The binder covers a mostly helical surface, edged by loops, on a CheY-like response regulator receiver domain protein from Anaeromyxobacter. The binder is a nanobody (VHH), and both chains are numbered sequentially, without an antibody numbering scheme.

Target: MAPEPSPLRILVAEDDPAVARLYTAYAQSRGHTVLVAHDGAEAFSAAADQGPDLILLDVAMPKVDGRDALRRLKADPRTQGIPVLVISAHGSDQNLRELMLGLGAWDVMEKPVDLQIAFNKAERLARR

Starting design: EVQLVESGGGLVQPGGSLRLSCAASGFTSDIYMDGWFRQAPGQEREFVAAITSSGSGTDYSDSAEGRFTISRDNAKNTVYLQMNSLKPEDTGVYFCARRDIRSRGGLFDVWGQGTQVTVSS

Co-folded model of the target and the binder:
Amino acid sequence: MAPEPSPLRILVAEDDPAVARLYTAYAQSRGHTVLVAHDGAEAFSAAADQGPDLILLDVAMPKVDGRDALRRLKADPRTQGIPVLVISAHGSDQNLRELMLGLGAWDVMEKPVDLQIAFNKAERLARR
Amino acid sequence: EVQLVESGGGLVQPGGSLRLSCAASGFTSDIYMDGWFRQAPGQEREFVAAITSSGSGTDYSDSAEGRFTISRDNAKNTVYLQMNSLKPEDTGVYFCARRDIRSRGGLFDVWGQGTQVTVSS
């Protein structure tokens, strides 16, 4: 029997509680544990304190809070190694995509996101 | 060989302006992010501003927002930082840096030598 992949600790940064619950339920159904942050400042603090394997950053973009959170995550030695997958309603905007990738995101996905595709990508990034 | 060279620093009175330049050479990628950082004596290097390679996306620290403008001239391979309403706390060595965004999870890994900015009466 092939080894089972280890469960991940995933930080979900999402300001809409219904969307956060959806991501959480889906991640749990795949065997992962989830930390939830409701804004970018909380996301940075949780990442620095808890050391998740991956961050799903789904805060309203291009708000300063979301960009500031990504910038801080990639500037701090405690968190800079944690992969960040950005999910945004504006994810098809090439300028926003270029900015988020430049700030250190591993990828940018447009809402509405296919959860299977997003979590398959998240698992590959976290286990690399 | 990839190089970034800053210029335009100097001594200026509070309320004054300076324009910093960062000349880039040796790069082959067209997908990257350029940034300006600064470091005062005894302090950690801090983010000031960033601009995408196309010039269409910019980001600023809280202290720079409204006073500083990052821009680029791709025909000259040069990035600029226009600094207005300068304050003594803006004093420090200013570095430009580049991140090739195809380097996943990477950091700004190409740095210039820095240019001194001093704001004092």
């Amino acid at each position: 029997m092939a080894p089972e992949p280890s469960p991940l600790r995933i930080l979900v940064a999402e300001d809409d509680p219904a969307v956060a619950r959806l991501y959480t339920a889906y991640a749990q159904s795949r065997g992962h544990t989830v930390l939830v942050a409701h804004d970018g400042a909380e996301a940075f603090s949780a990442a620095a304190d808890q050391g998740p394997d991956l961050i799903l950053l789904d805060v309203a973009m291009p708000k300063v809070d979301g960009r500031d959170a990504l910038r801080r995550l990639k500037a701090d030695p405690r968190t800079q190694g944690i992969p960040v997958l950005v999910i945004s309603a504006h994810g098809s905007d090439q300028n926003l995509r270029e900015l988020m990738l430049g700030l250190g995101a591993w990828d940018v996905m447009e809402k509405p996101v296919d959860l299977q595709i997003a979590f398959n990508k998240a698992e590959r990034l976290a286990r690399r | 060989e990839v190089q970034l060279v800053e210029s335009g620093g100097g001594l200026v009175q509070p309320g004054g302006s300076l324009r910093l330049s960062c000349a880039a050479s040796g790069f082959t990628s067209d997908i990257y992010m350029d940034g300006w950082f600064r470091q005062a004596p005894g302090q950690e290097r801090e983010f000031v501003a960033a601009i995408t390679s196309s010039g269409s996306g910019t980001d600023y620290s809280d202290s720079a927002e409204g006073r500083f403008t990052i821009s680029r001239d791709n025909a000259k391979n040069t990035v600029y930082l226009q600094m207005n309403s300068l304050k003594p706390e803006d004093t420090g060595v200013y570095f430009c840096a580049r991140r090739d965004i195809r380097s996943r999870g990477g950091l700004f890994d190409v740095w210039g030598q820095g240019t001194q900015v001093t704001v004092s009466s």

On the target, one helix presents R67, R71, K74 and A75, a largely basic group. Another presents the polar N95, R97 and E98 beside the nonpolar L99, L101, G102 and L103, while loops supply Q80, G104 and W106. All structures and binding effects described here, however plausible, are computed rather than measured. The starting design, which cannot be placed on the target with confidence, is the initial running best.

## Trial 1: T58Y+L107N

With T58Y+L107N, the binder is predicted to bind the target less avidly. The pair adds an aromatic ring to CDR2 and makes a nonpolar CDR3 position polar. Neither design has a reliable pose, so contacts cannot explain the decline.

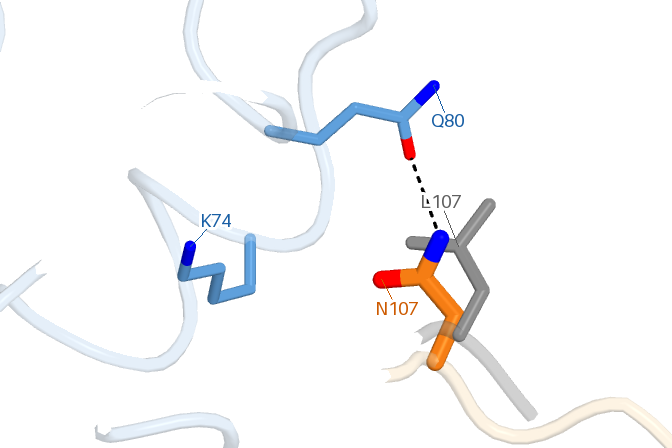
Binder substitution L107N, with the old side chain in gray, the new one in orange, and target K74 and Q80 in blue. In every panel, a dashed line is a polar contact in that particular model; a bond that most other predictions lack is treated as absent in the text.

## Trial 2: I31P+G106F

Applied to the running best, I31P+G106F disfavors predicted binding. Proline restricts the CDR1 backbone, and phenylalanine replaces a flexible CDR3 glycine, but the binder's placement stays uncertain.

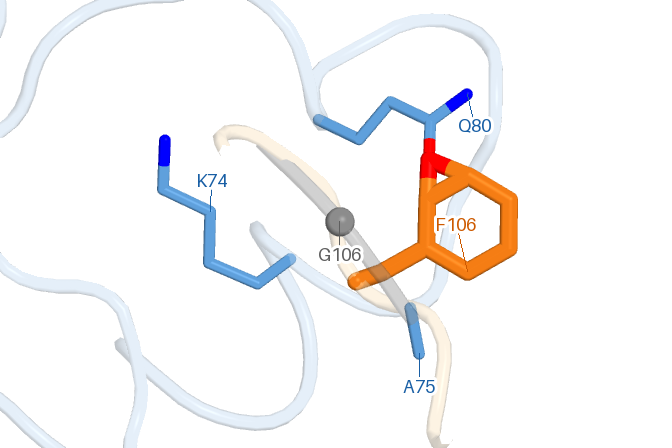
G106F with target K74, A75 and Q80, the old binder laid onto the new pose.

## Trial 3: S56N+R104N

The S56N+R104N variant's computed binding roughly parallels that of the running best. Amides in CDR2 and CDR3, with one positive charge removed, yield no well-defined interface, and the pair is not kept.

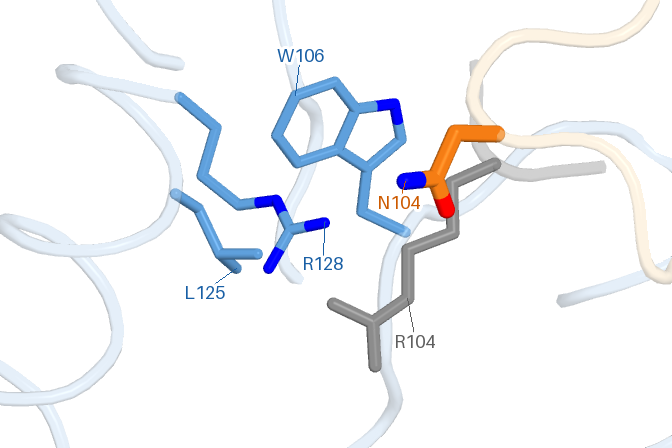
R104N with target W106, L125 and R128.

## Trial 4: M33L+R99K

With M33L+R99K, the binder is expected to bind less avidly. Both substitutions are conservative, leaving the CDR1 position nonpolar and the CDR3 position basic. Without a dependable pose, the cause is unclear.

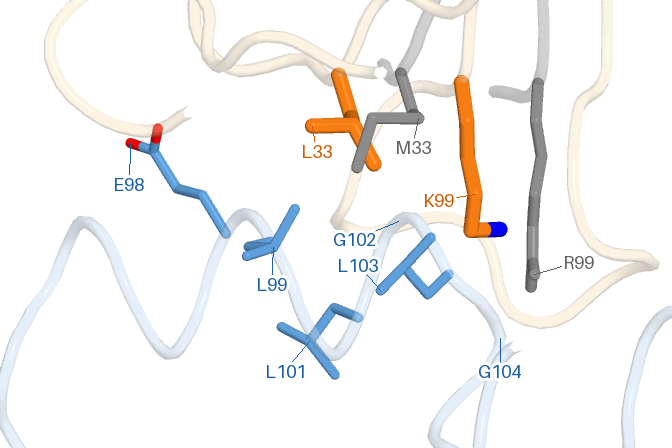
M33L+R99K with target E98, L99 and L101 through G104.

## Trial 5: T52L+I101V

Applied to the running best, T52L+I101V disfavors modelled binding. CDR2 trades a small hydroxyl-bearing side chain for a larger nonpolar one, and CDR3 loses a methyl group. There are again no trustworthy contacts to interpret.

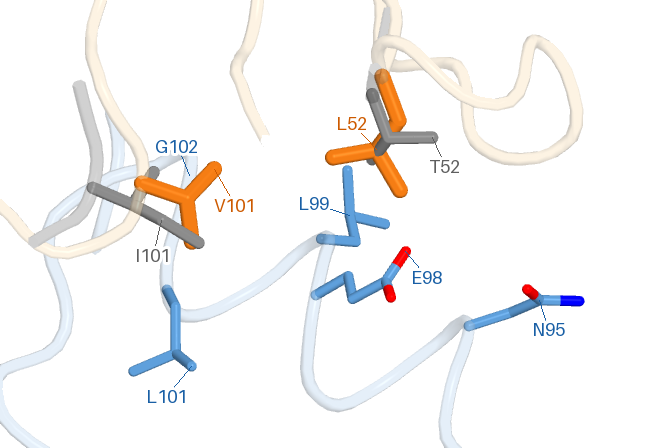
T52L+I101V with target N95, E98, L99, L101 and G102.

## Trial 6: L107I

The L107I variant underperforms the running best in predicted binding. Isoleucine moves the branch of this CDR3 side chain closer to the backbone, but what it meets on the target is unresolved.

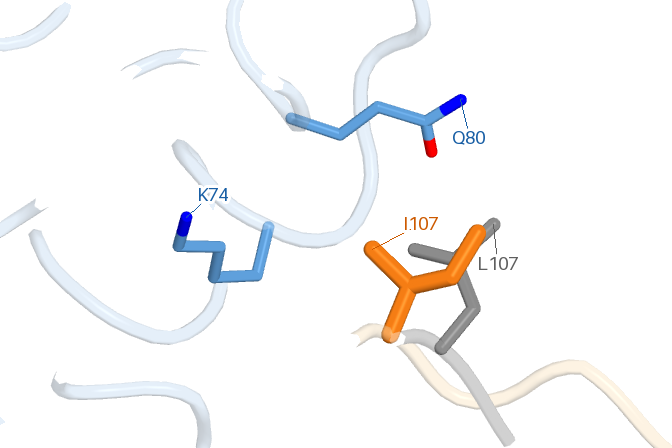
L107I with target K74 and Q80.

## Trial 7: M33H+D59Y

With M33H+D59Y, the binder is predicted to bind less avidly. Rings enter CDR1 and CDR2, and the latter loses a negative charge. No clear binding mode emerges, and the starting design remains the running best.

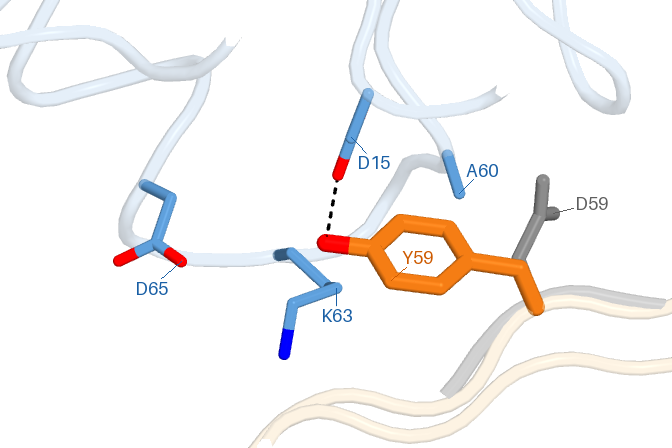
D59Y with target D15, A60, K63 and D65, the old binder laid onto the new pose.

## Trial 8: M33L+S56G

Applied to the running best, M33L+S56G favors predicted binding, and both substitutions are carried forward. The binder now has a credible pose: L33 in CDR1 rests against target G102 and L103, and the backbone of G56 in CDR2 hydrogen-bonds to target N95. Leucine suits that nonpolar patch, and glycine may let CDR2 turn toward the target. Since M33L also appears in the unfavorable trial 4, it cannot be credited alone.

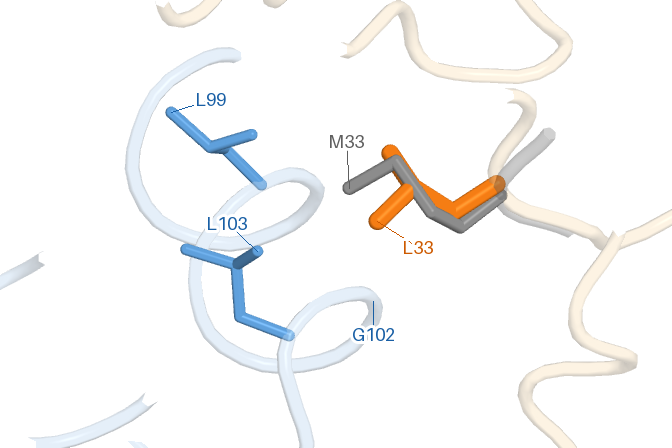
M33L with target L99, G102 and L103.

## Trial 9: I31P+I101V

The I31P+I101V variant outperforms the running best in computed binding and replaces it. Binder position 31 makes no lasting target contact before or after. In CDR3, I101 lies against target L101 and G102, whereas the smaller valine retains only target L101. These contacts do not explain the gain. Each substitution belonged to an unfavorable pair earlier, which suggests that context matters.

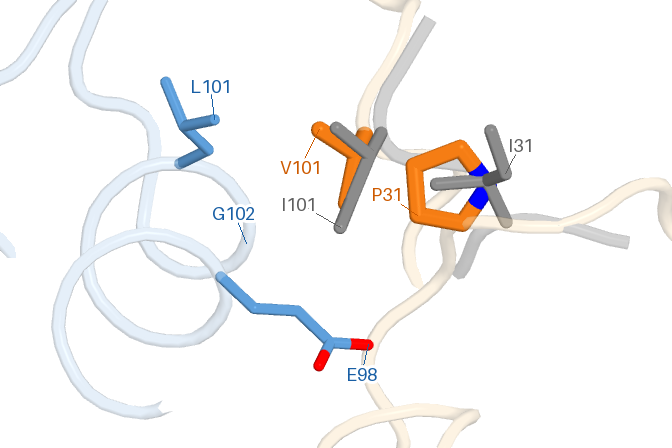
I31P+I101V with target E98, L101 and G102.

## Trial 10: R99K+G106F

With R99K+G106F, the binder is expected to bind more avidly, and the pair is kept. Binder R99 hydrogen-bonds to the backbone of target L101 and G102, and lysine preserves the bond to G102. Where binder G106 only grazes target K74, F106 nestles against target R71, K74 and L103 and forms a backbone-to-backbone hydrogen bond with K74.

Elsewhere, binder R104 gains a hydrogen bond to the backbone of target W106. Binder L33 leaves target L103, and the backbones of binder S54 and G56 lose their bonds to target E98 and N95, respectively. A ring lying on leucine and the aliphatic stems of basic residues plausibly outweighs these losses, although its contribution is not isolated.

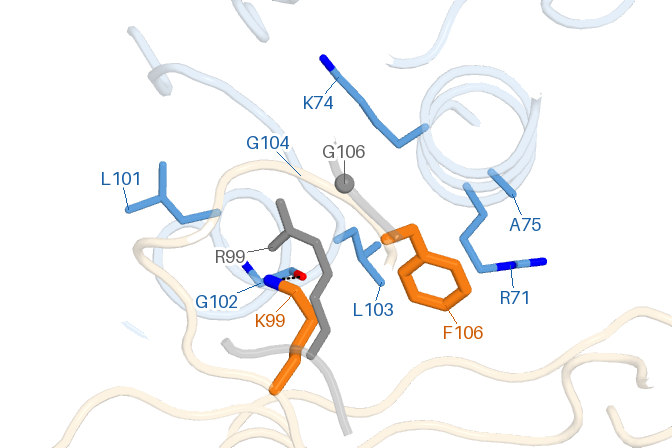
R99K+G106F with target R71, K74, A75 and L101 through G104.

## Trial 11: K99Y+R104T

Applied to the running best, K99Y+R104T strongly disfavors predicted binding. Beforehand, binder K99 bonds to the backbone of target G102, while binder R104 lies against target W106 and bonds to its backbone. Afterward, the binder cannot be reliably placed. A bulky ring and a short branched side chain may lack the flexible reach of the basic residues, but either substitution could be responsible.

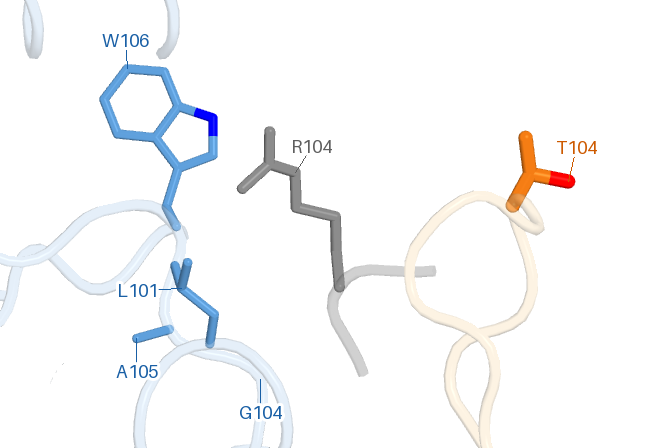
R104T with target L101, G104, A105 and W106, the variant laid onto the earlier design's pose.

## Trial 12: P31L+V101I

The P31L+V101I variant's modelled binding is about level with that of the running best, which stays. Binder P31 brushes target E98, and leucine makes no persistent contact. Binder V101, now against target L101 and G102, gives way to an isoleucine against target E98 and G102. Either branched side chain appears acceptable here, unless the two substitutions offset each other.

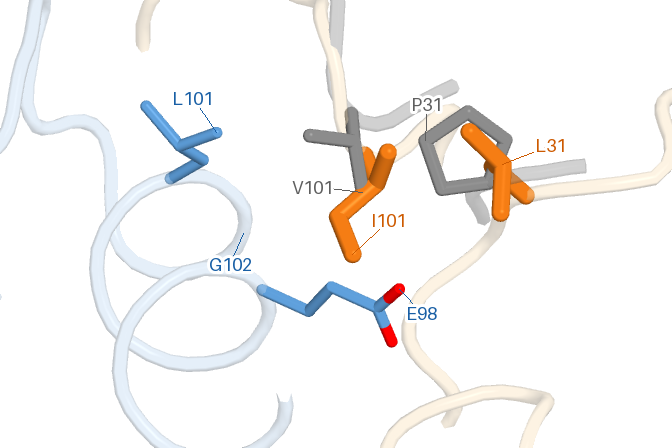
P31L+V101I with target E98, L101 and G102.

## Trial 13: L107I

With L107I, the binder is predicted to bind more avidly, and the substitution is retained. Binder L107 skims target Q80, while isoleucine lightly reaches target K74 and A75 as well. Binder R104 loses its hydrogen bond to target W106, so that bond seems dispensable. The same substitution is unfavorable in trial 6. Its benefit here may depend on the altered CDR3, as such light contacts explain little.

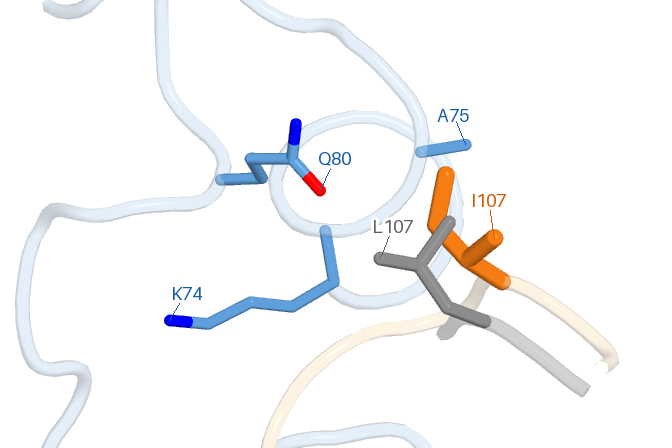
L107I with target K74, A75 and Q80.

## Trial 14: D30G+D100P

Applied to the running best, D30G+D100P favors computed binding and is carried forward. Neither position, in CDR1 or CDR3, consistently meets the target before or after. Binder V101 gains contact with target E98, and binder R102 comes near target R97, a potentially repulsive pairing. The benefit is probably indirect, through loop shape or the removal of two negative charges.

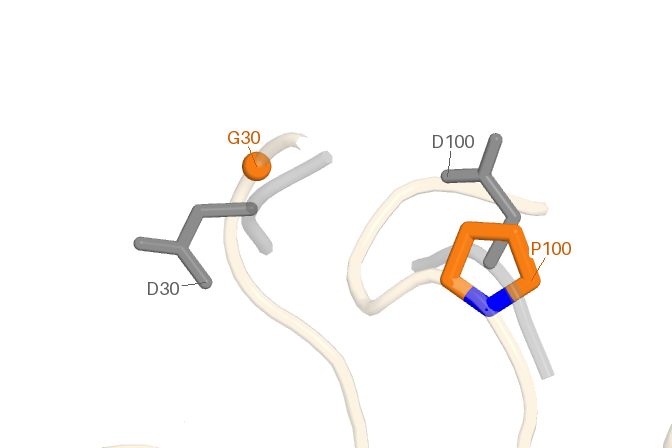
D30G+D100P, with no target residue close enough to be drawn.

## Trial 15: R104G+F106A

The R104G+F106A variant underperforms the running best in predicted binding by a wide margin. Binder F106 sits against target R71, K74, A75 and L103 and shares a backbone bond with K74, and alanine maintains none of this. Binder R104 leans on target W106, whereas glycine only grazes target A105 and W106.

Binder S103 picks up packing and a hydrogen bond with target W106, while binder D59 leaves target L99 and binder R102 moves away from target R97. Removing two large side chains probably costs more than this rearrangement recovers.

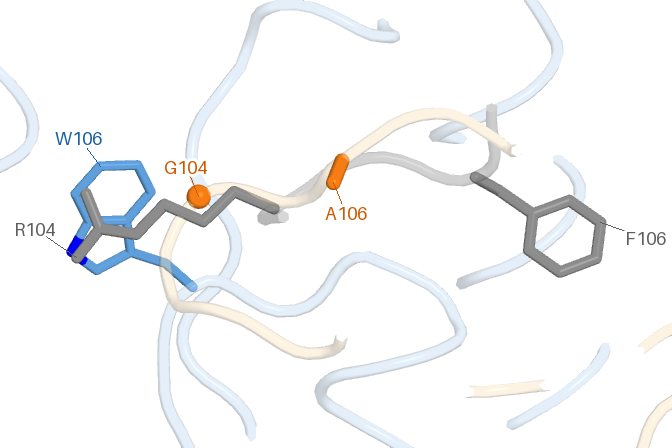
R104G+F106A with target W106, the old binder laid onto the new pose.

## Trial 16: G105N+F106N

With G105N+F106N, the binder is expected to bind less avidly. Binder N105 settles against target Q80, replacing glycine's glancing contacts. Binder N106 keeps the backbone bond to target K74 and still meets K74 and L103, but loses target R71 and A75.

The backbones of binder G56 and R104 gain bonds to target N95 and K74, respectively, while binder V101 and R102 part from target E98 and R97. The added hydrogen bonds apparently do not make up for the lost packing.

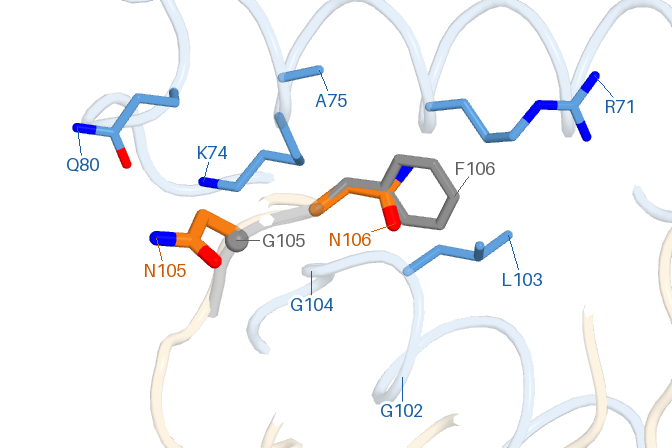
G105N+F106N with target R71, K74, A75, Q80 and G102 through G104.

## Trial 17: K99V+G105N

Applied to the running best, K99V+G105N is predicted to be roughly binding-neutral and is not kept. Valine cannot form lysine's hydrogen bond to target G102 and scarcely reaches it, but binder N105, unlike glycine, both presses against and hydrogen-bonds to target Q80.

Binder L33, G56 and I107 gain interactions with target L103, N95 and Q80, respectively. Binder V101 loses target E98 and G102, and binder R102 leaves target R97. Gains and losses seem to balance, implying that the lysine's bond can be compensated.

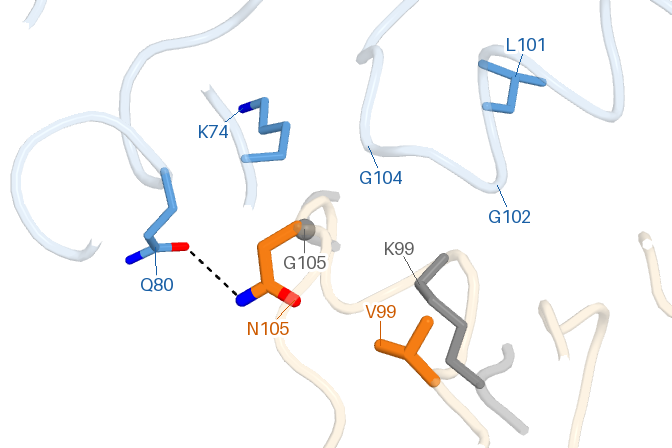
K99V+G105N with target K74, Q80, L101, G102 and G104.

## Trial 18: K99T+R104M

The K99T+R104M variant's computed binding falls far below that of the running best. Threonine loses the bond to target G102 and finds no stable replacement, while methionine rests on target W106 as arginine does. Binder V101 and R102 again part from target E98 and R97. Because K99V is tolerated in trial 17, the loss of arginine's charged group may matter, though this variant also lacks the binder N105 bond to target Q80.

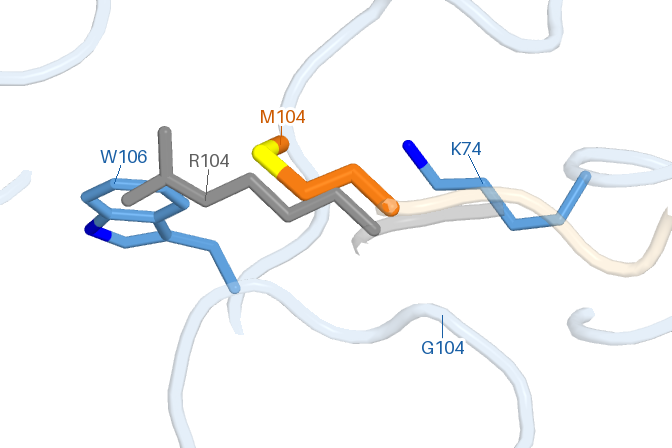
R104M with target K74, G104 and W106.

## The final design and the target's preferences

The best design overall comes from trial 14 and carries D30G+I31P+M33L+S56G+R99K+D100P+I101V+G106F+L107I. Its predicted binding is far better than that of the starting design, and its interface is modelled with confidence.

Final design: EVQLVESGGGLVQPGGSLRLSCAASGFTSGPYLDGWFRQAPGQEREFVAAITSSGGGTDYSDSAEGRFTISRDNAKNTVYLQMNSLKPEDTGVYFCARKPVRSRGFIFDVWGQGTQVTVSS

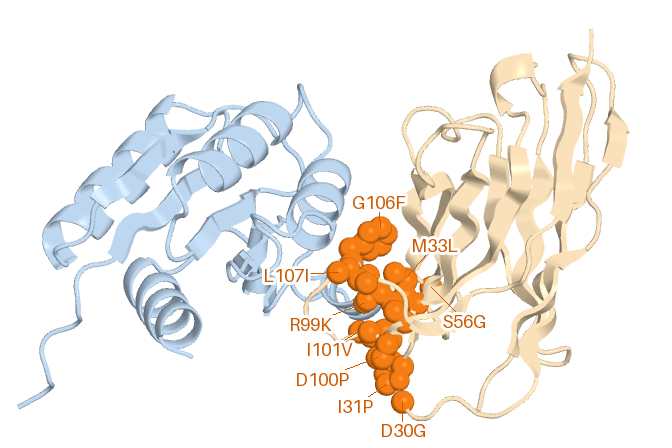
The final complex, with the target in pale blue, the binder in pale orange, and side chains that differ from the start as orange spheres.

The predictions favor a CDR3 that spans both target helices. They point to a large nonpolar ring at binder position 106, against target R71, K74, A75 and L103, with isoleucine beside it at 107 once the pose is established. Valine or isoleucine at binder 101 suits the surface around target E98 and G102. Lysine at binder 99 donates a hydrogen bond to the backbone of target G102, and arginine at binder 104 covers target W106.

Outside CDR3, binder L33 rests on target G102, framework F47 on target R71, and binder T52 on target E98 and L99. Binder S54 hydrogen-bonds to target E98, and the acidic binder D59 forms salt bridges with target R67 and R71, although no trial tests these roles individually. The predictions also favor glycine at binder 30 and 56 and proline at 100, each introduced in a pair and perhaps acting through loop shape.

They argue against a small or polar residue at binder 106 and against replacing binder R104 together with K99 or F106. Every large predicted loss involves R104, but always with a second substitution, and its replacement is tolerated in the poorly placed starting design. These preferences therefore apply to the assembled interface and may not transfer to another background.